Interviewer: The target is glutathione peroxidase: MAVKSVHDFTVKNAKGEDVDLSIYKGKTLLIVNVASQCGLTNSNYTELSKLYENYKEKDFEILAFPCNQFGGQEPGDNEQIVEFACTRFKAEYPIFDKIDVNGNNAAPLYKFLKSSKGGFLGSSIKWNFSKFMVDKDGNVVDRYAPTTSPMSIEKDLKKLLGVS

The starting design is a 76-residue minibinder: DEERIRELRREEREMAARMSPRRRRLFERGMRELRRQGAEAVKKMSPSELYNYMKTLIAIALDAVREAEEEEAAAR

Computed backbone of the complex, before any changes:
């Protein structure tokens, strides 16, 4: 069966339990690979929390996936990762199981995301805090480089949500 | 920190000048895109934040160029 939507995937939450992404039907999603020890960490987590607070009641969700593939900057286990994000930055959105985003062992979700929207200089994930925007039907509609701040995405998000 | 930022930009230009023409084009294209996408973020940064950000950009661009070159070689 051909995969045509983010909603067709199952991922693992931080406790290792399966989460069928069809539960996110009807929500606009921002999918971000994250790390605790990156030069971009503080600004991104701060702004992700701000973006989430502003739009969490408007059918918006952030799906955060820890990844250690860029500089080894996410070495901790899931519990340490969630504690860091929640206590330091008030991350109230779901943070999932640590995954690979590039290479043979890349999570199937990330293989789909990359095939749906190319980046600069190829489709591979370029660093921590790469971002994908997904519409309410599970279509990947945009991709953002690591240097794109979460709050700079707000204009695109508002268009998808139909708010001003 | 402004002098450190100026020195880092000089180092970036000198590094690019030592690259092969093809690698330099890929690196400069990557840097240009990263800067374009980060333009709003930099407006809020202190000088020391900007310095660390620029170091990260260079690392990302170098890694992206390496991967692009590897993908091209594998496709042949």
């Amino acid at each position: 069966m051909a995969v045509k939507s983010v909603h067709d995937f199952t991922v693992k939450n931080a406790k290792g339990e399966d989460v069928d992404l069809s539960i996110y039907k009807g929500k606009t999603l921002l999918i971000v690979n994250v790390a605790s020890q990156c030069g971009l960490t503080n600004s991104n987590y701060t702004e992700l929390s701000k973006l989430y607070e502003n739009y969490k009641e408007k059918d918006f969700e952030i799906l955060a996936f820890p990844c250690n593939q860029f500089g080894g900057q996410e070495p901790g286990d899931n519990e340490q990762i969630v504690e860091f994000a929640c206590t330091r930055f008030k991350a109230e959105y779901p943070i999932f199981d640590k995954i690979d985003v590039n290479g043979n062992n890349a999570a199937p979700l990330y293989k789909f995301l990359k095939s749906s929207k190319g980046g600069f200089l190829g489709s591979s994930i370029k660093w921590n805090f790469s971002k994908f925007m997904v519409d309410k039907d599970g279509n990947v509609v945009d991709r953002y480089a690591p240097t794109t701040s979460p709050m700079s995405i707000e204009k695109d998000l508002k268009k998808l949500l139909g708010v001003s | 920190d402004e002098e450190r930022i100026r020195e880092l930009r000089r180092e970036e230009r000198e590094m690019a000048a030592r690259m092969s023409p093809r690698r330099r084009r890929l690196f400069e294209r990557g840097m240009r895109e990263l800067r374009r996408q980060g333009a709003e973020a930099v407006k809020k940064m202190s000088p020391s934040e900007l310095y660390n950000y620029m170091k990260t950009l260079i690392a990302i661009a170098l890694d992206a160029v390496r991967e692009a070159e590897e993908e091209e070689a594998a496709a042949r």

How does it sit?

Designer: Its second and third helices lie against a site made mostly of loops. On helix 2, binder Leu34 touches target Phe120 and Thr147. On helix 3, binder Tyr53 and Thr56 meet target Leu40, while binder Ile60 and Asp63 rest on target Trp127. All structures and binding effects here are computed, not measured.

Interviewer: What does L34M do to the binder?

Designer: Predicted affinity falls. Leu34 packs against target Phe120 and Thr147, with a backbone hydrogen bond to the latter. Methionine gives no reliable pose, so a poorer fit for its flexible chain is only an inference.

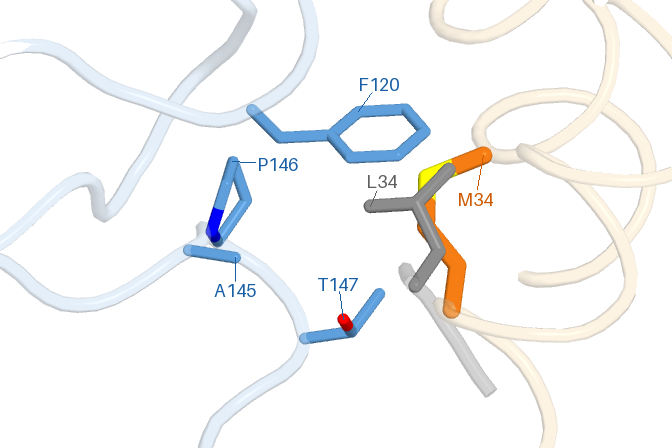
L34M near target Phe120 and Thr147, with the old side chain gray, the new one orange and target residues blue. In every panel, a dashed line is a polar contact in that particular model; the text goes by what most predictions agree on, which may be fewer bonds.

Interviewer: And L26P/L34G?

Designer: This is expected to be a much weaker binder, with no trustworthy pose. Glycine removes the side chain against target Phe120, and proline replaces a leucine grazing target Leu121. Either could destabilize helix 2.

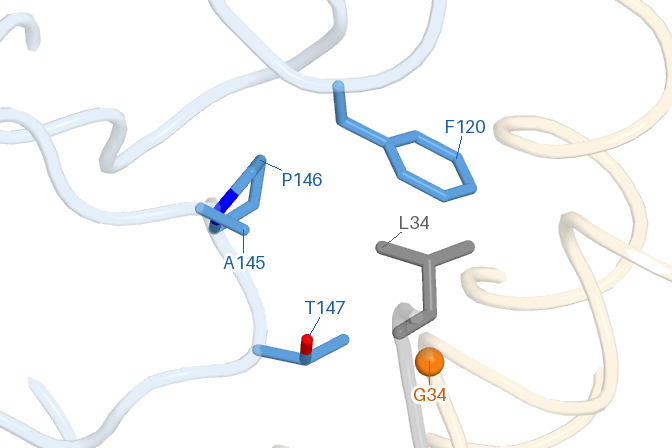
L34G beside target Phe120 and Thr147.

Interviewer: What about R29Q/T56R/E71P?

Designer: Predicted affinity falls sharply, and placement is uncertain. Arginine brings charge where Thr56 meets the hydrophobic target Leu40, and proline may disrupt helix 3, but neither is separated from the change at 29.

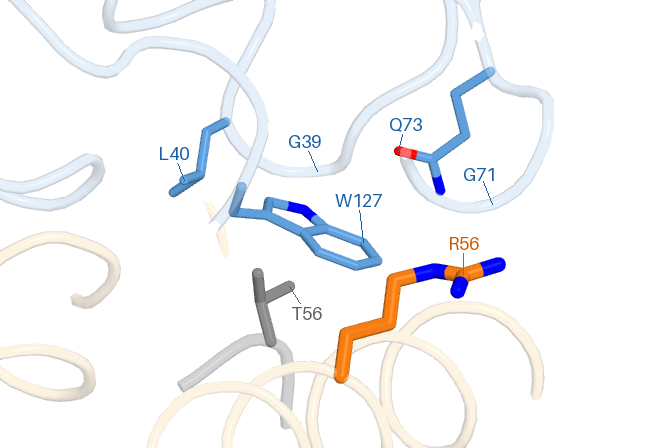
T56R with target Leu40 and Trp127.

Interviewer: How does R29I/A41R/K44W/Y53N fare?

Designer: Predicted affinity stays about level. Ile29 packs against target Leu121, and Arg41 hydrogen-bonds to target Ser43. However, the binder loses Lys44's salt bridge to target Glu47 and Tyr53's packing, so gains and losses may cancel.

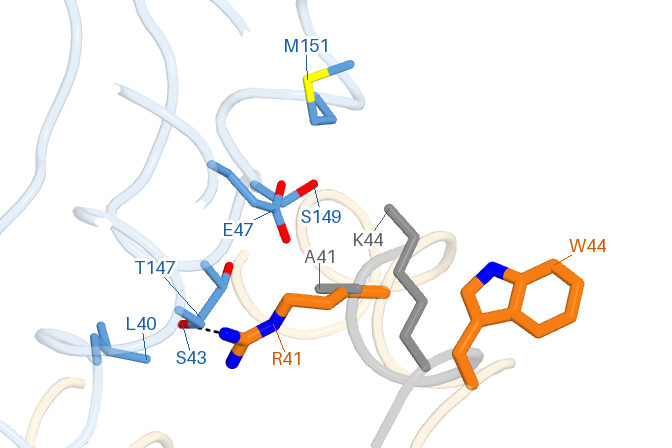
A41R/K44W near target Ser43, Glu47 and Ser149.

Interviewer: And V65I/A68G?

Designer: It is predicted to bind more weakly. Both original residues only brush target Leu121, and no dependable pose explains the drop. Glycine might loosen helix 3.

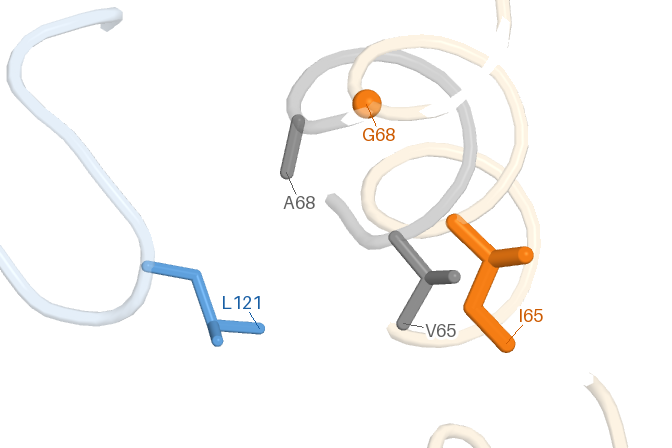
V65I/A68G beside target Leu121.

Interviewer: What happens with L26I/G30E/Y53L?

Designer: Predicted affinity falls, without a clear pose. Glutamate adds bulk and charge where Gly30 lies near target Phe120 and Leu121, and Tyr53's ring leaves target Leu40 and Thr147. The effects cannot be separated.

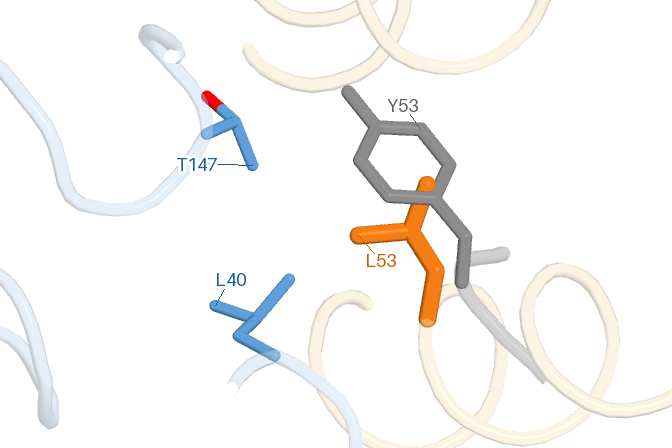
Y53L with target Leu40 and Thr147.

Interviewer: Take E40Q/K44R/Y53I/A68K.

Designer: It is expected to bind about as well. Arg44 keeps the salt bridge and adds a hydrogen bond to target Ser149, and Lys68 lies against target Leu121. Meanwhile, Gln40 and Ile53 make lighter contact than the residues they replace.

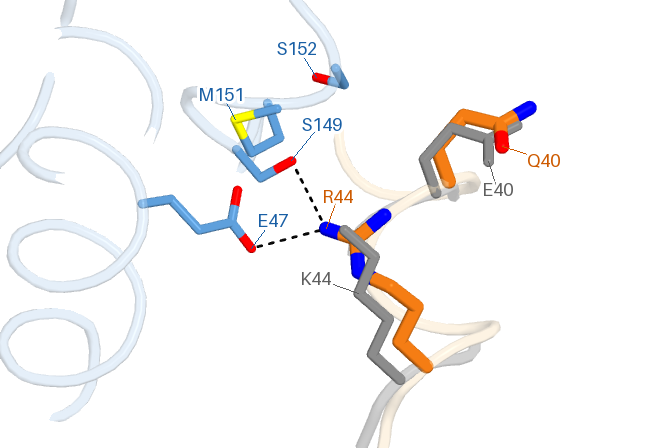
K44R/E40Q near target Glu47, Ser149 and Ser152.

Interviewer: What about R29K/A64R?

Designer: Predicted affinity drops steeply, and the pose is unreliable. Ala64 sits against target Lys126, where arginine could bring crowding and charge repulsion, though the milder swap at 29 may contribute.

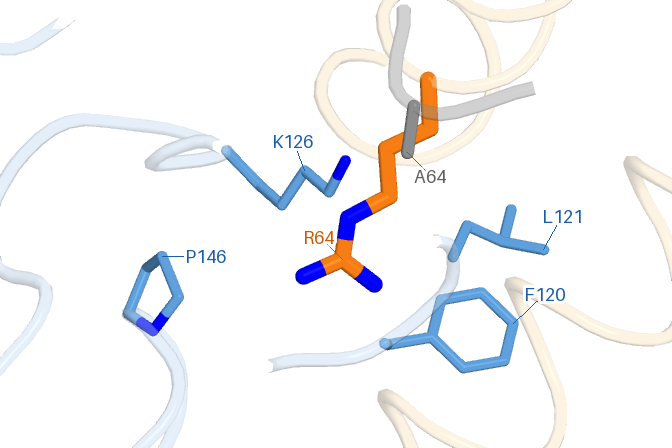
A64R near target Phe120 and Lys126.

Interviewer: And T56L alone?

Designer: It is predicted to bind far more tightly and becomes the working design. Leucine keeps threonine's contact with target Leu40 and also reaches target Trp127, although binder Ile60 loses target Pro146. A larger, nonpolar side chain probably fills this hydrophobic patch better.

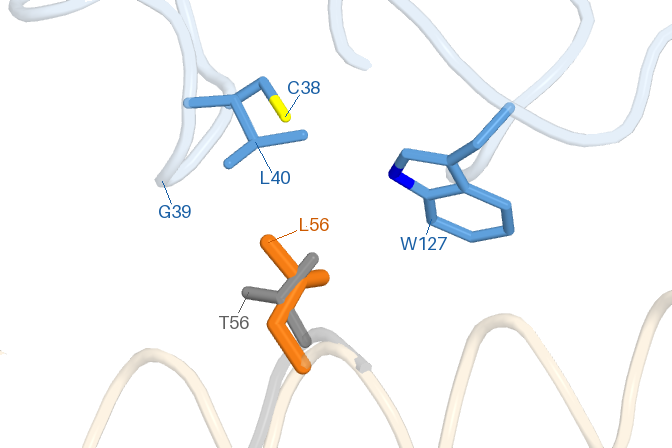
T56L with target Leu40 and Trp127.

Interviewer: What does L26E do?

Designer: Predicted affinity falls sharply. In the working design, Leu26 packs against target Leu121. Glutamate yields no convincing pose, plausibly because a charge replaces that hydrophobic contact.

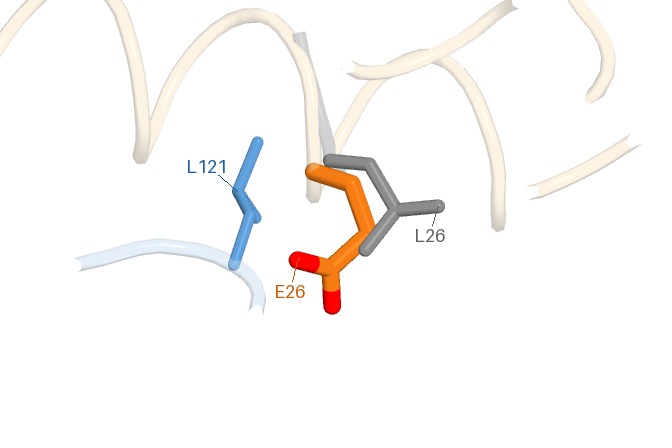
L26E near target Leu121, with the variant overlaid on the earlier design's pose.

Interviewer: How about Q37E/E40D?

Designer: A weaker binder is expected. Glu37 keeps the hydrogen bond to target Thr148 but loses the one to target Ala145's backbone, perhaps because glutamate lacks glutamine's donor group. The shorter Asp40 only skims target Ser152.

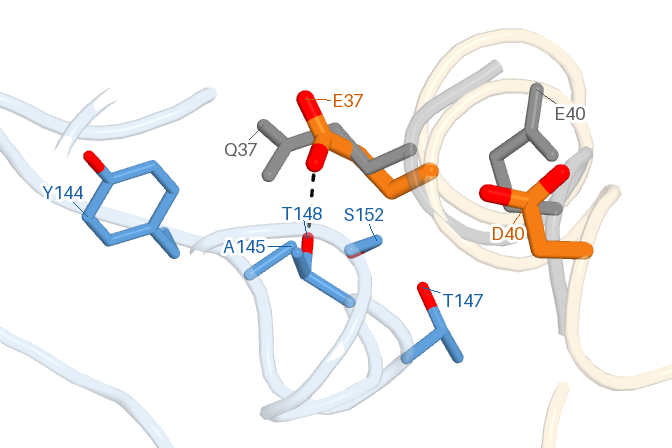
Q37E/E40D near target Ala145, Thr148 and Ser152.

Interviewer: And Q37S/E67Q?

Designer: Predicted affinity rises, and both changes carry forward. Ser37 trades contacts with target Ala145 and Thr148 for a hydrogen bond to target Thr147. Gln67 bonds to target Asn102 and Ser124, and binder Glu71 also bonds to that serine. These polar pairings may outweigh some packing lost elsewhere.

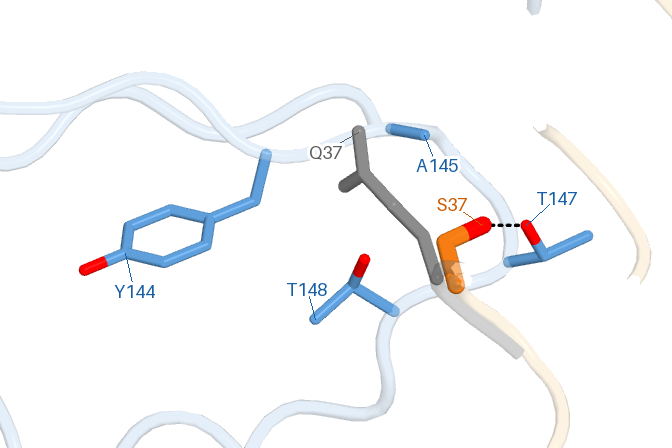
Q37S near target Ala145, Thr147 and Thr148.

Interviewer: What comes of E7R/G30A/D63E?

Designer: This is expected to be a stronger binder, and it becomes the working design. Ala30 packs against target Phe120, which glycine hardly reaches, and binder Ala64 gains that contact too. Glu63 stays on target Trp127, Gln67 loses target Asn102, and Arg7 makes no lasting contact. Alanine may also steady the helix, but no change is isolated.

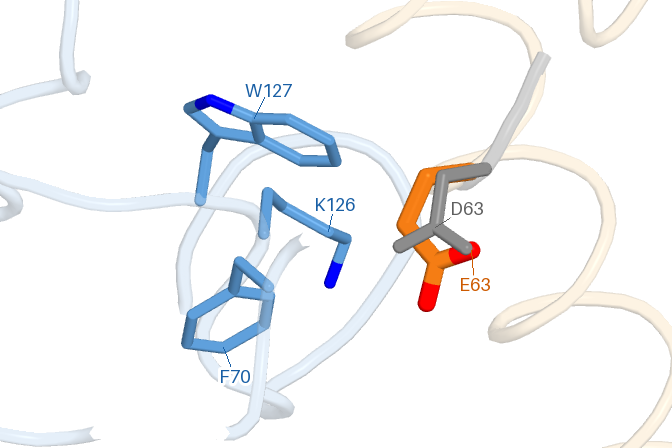
D63E beside target Lys126 and Trp127.

Interviewer: And A30K/I60M?

Designer: It is predicted to bind much more weakly, with no credible pose. Lysine may overfill alanine's place against target Phe120, and methionine may fit target Trp127 less snugly than isoleucine.

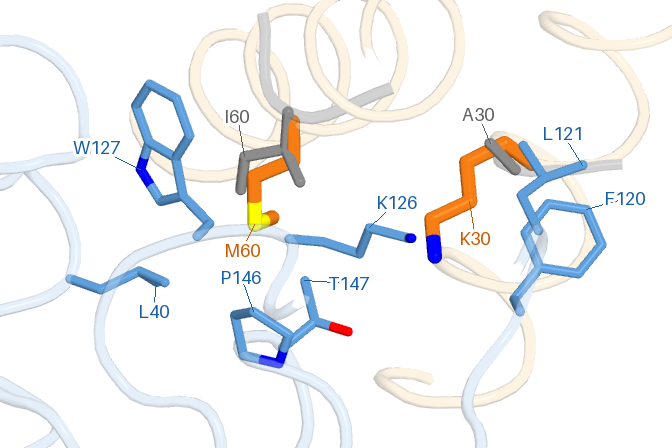
I60M/A30K near target Phe120 and Trp127.

Interviewer: What about R29I/L34M/Y53R/E71R?

Designer: Predicted affinity falls. Ile29 and Met34 preserve their positions' contacts, but Arg53 only grazes target Thr147. Arg71 exchanges hydrogen bonds with target Ser124 for one to target Leu121's backbone. Those losses may explain it, although L34M alone also lowers the starting design's predicted affinity.

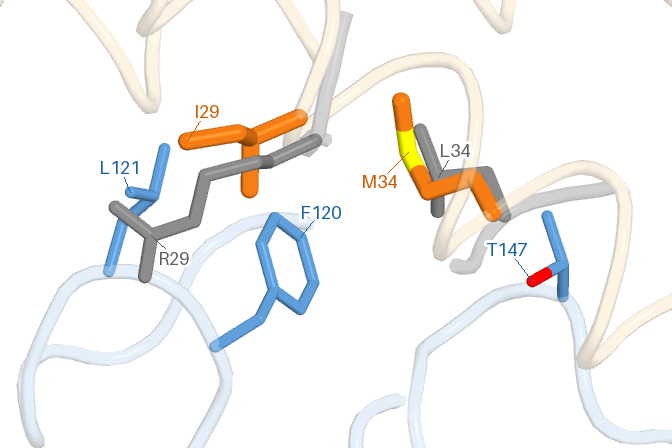
L34M/R29I with target Phe120, Leu121 and Thr147.

Interviewer: How does S46G/M54L/L56T/A59L do?

Designer: Predicted affinity hardly moves. Returning to Thr56 gives up target Gly39 and Trp127, but Leu59 now packs against that tryptophan, possibly compensating. Other contacts shift too, while positions 46 and 54 make no steady ones.

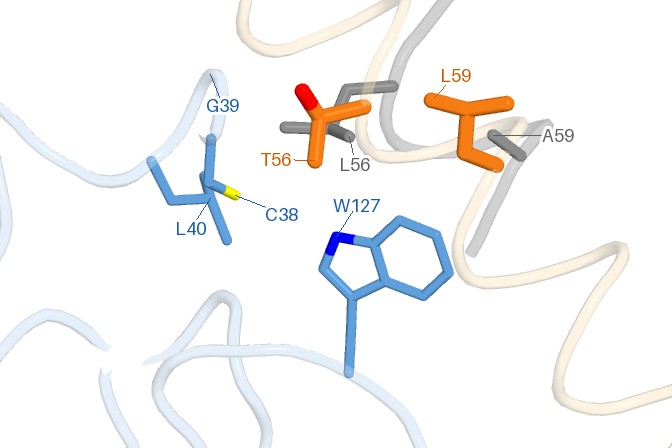
L56T/A59L near target Leu40 and Trp127.

Interviewer: And R29E/E40D/A41L/A59I?

Designer: It is predicted to bind more tightly, so all four enter the working design. Leu41 gains packing against target Ser149, and Ile59 against target Trp127, which binder Leu56 lets go. Glu29 stays on target Leu121, while Asp40 touches the target only lightly. The larger hydrophobic side chains plausibly help, but the credit belongs to the group.

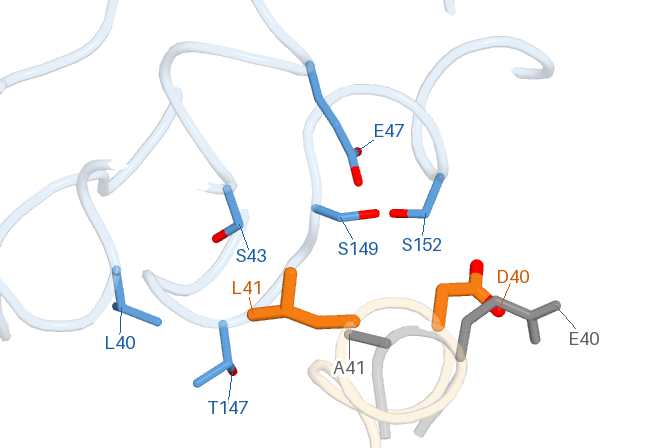
A41L/E40D near target Ser149 and Ser152.

Interviewer: What does A68F do?

Designer: Predicted affinity is essentially unchanged, so alanine stays. The ring adds target Gly122 to the existing contact with target Leu121. Binder Leu56 regains target Trp127, but Ala30 loses target Leu121, suggesting the packing is merely redistributed.

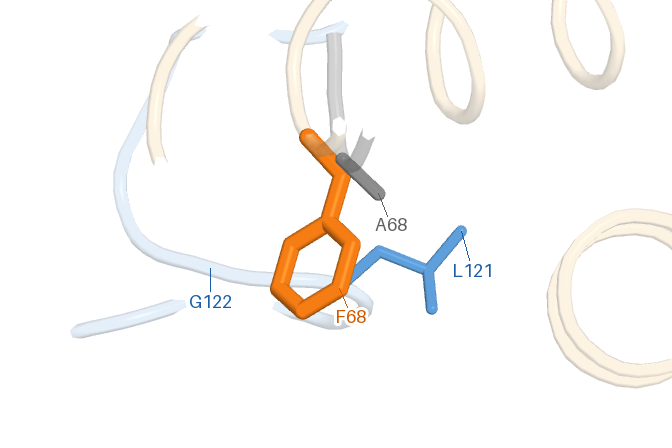
A68F beside target Leu121 and Gly122.

Interviewer: And E29R/L56Y/I60Q/E71F?

Designer: A far weaker binder is expected, with its placement unresolved. Tyrosine may crowd target Gly39 and Leu40, glutamine puts a polar group by target Trp127, and phenylalanine's ring cannot replace Glu71's hydrogen bonds to target Ser124. Any of these could contribute.

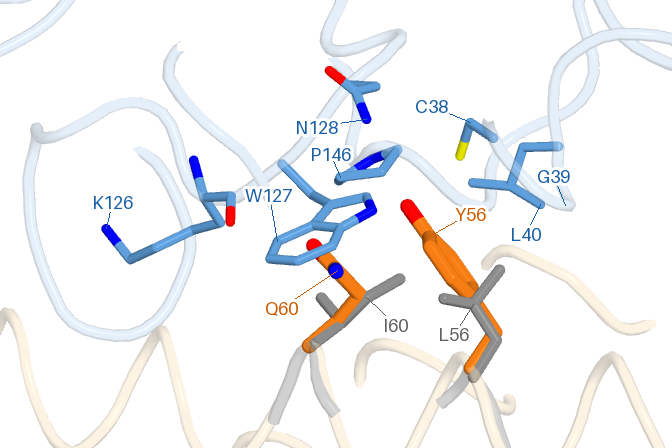
L56Y/I60Q near target Leu40 and Trp127, with the variant overlaid on the earlier design's pose.

Interviewer: Which design is best overall?

Designer: The one carrying E7R/R29E/G30A/Q37S/E40D/A41L/T56L/A59I/D63E/E67Q. It is predicted to bind far more tightly than the start, with a confidently modelled interface.

Its sequence is: DEERIRRLRREEREMAARMSPRRRRLFEEAMRELRRSGADLVKKMSPSELYNYMKLLIIIALEAVRQAEEEEAAAR

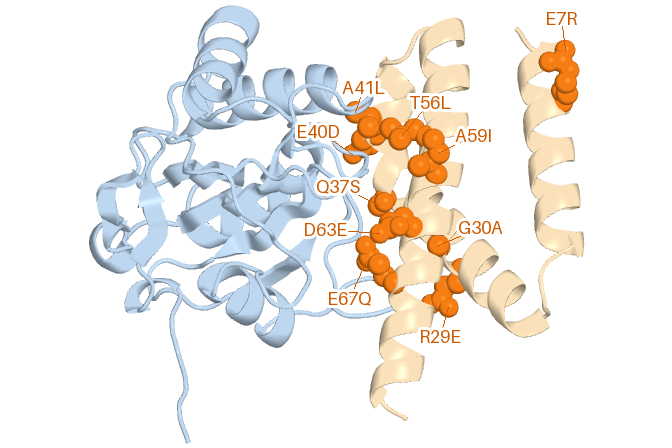
The final complex, with the target pale blue, the binder pale orange and side chains that differ from the start as orange spheres.

Interviewer: What does this target want from a binder?

Designer: The predictions favor aliphatic side chains at binder positions 56, 59 and 60, covering target Leu40 and Trp127, with Tyr53 and Glu63 alongside. Leucine at 56 has the clearest support. Around target Phe120 and Leu121, they favor leucines at 26 and 34, with small alanines at 30 and 64. Polar partners complete the interface: binder Ser37 for target Thr147, and binder Gln67 and Glu71 for target Ser124.

Avoid charge at 26. On evidence from combined changes, also avoid long charged residues at 30, 56 and 64, and proline or new glycine within the contacting helices. Extra bulk at 68 brings no predicted gain.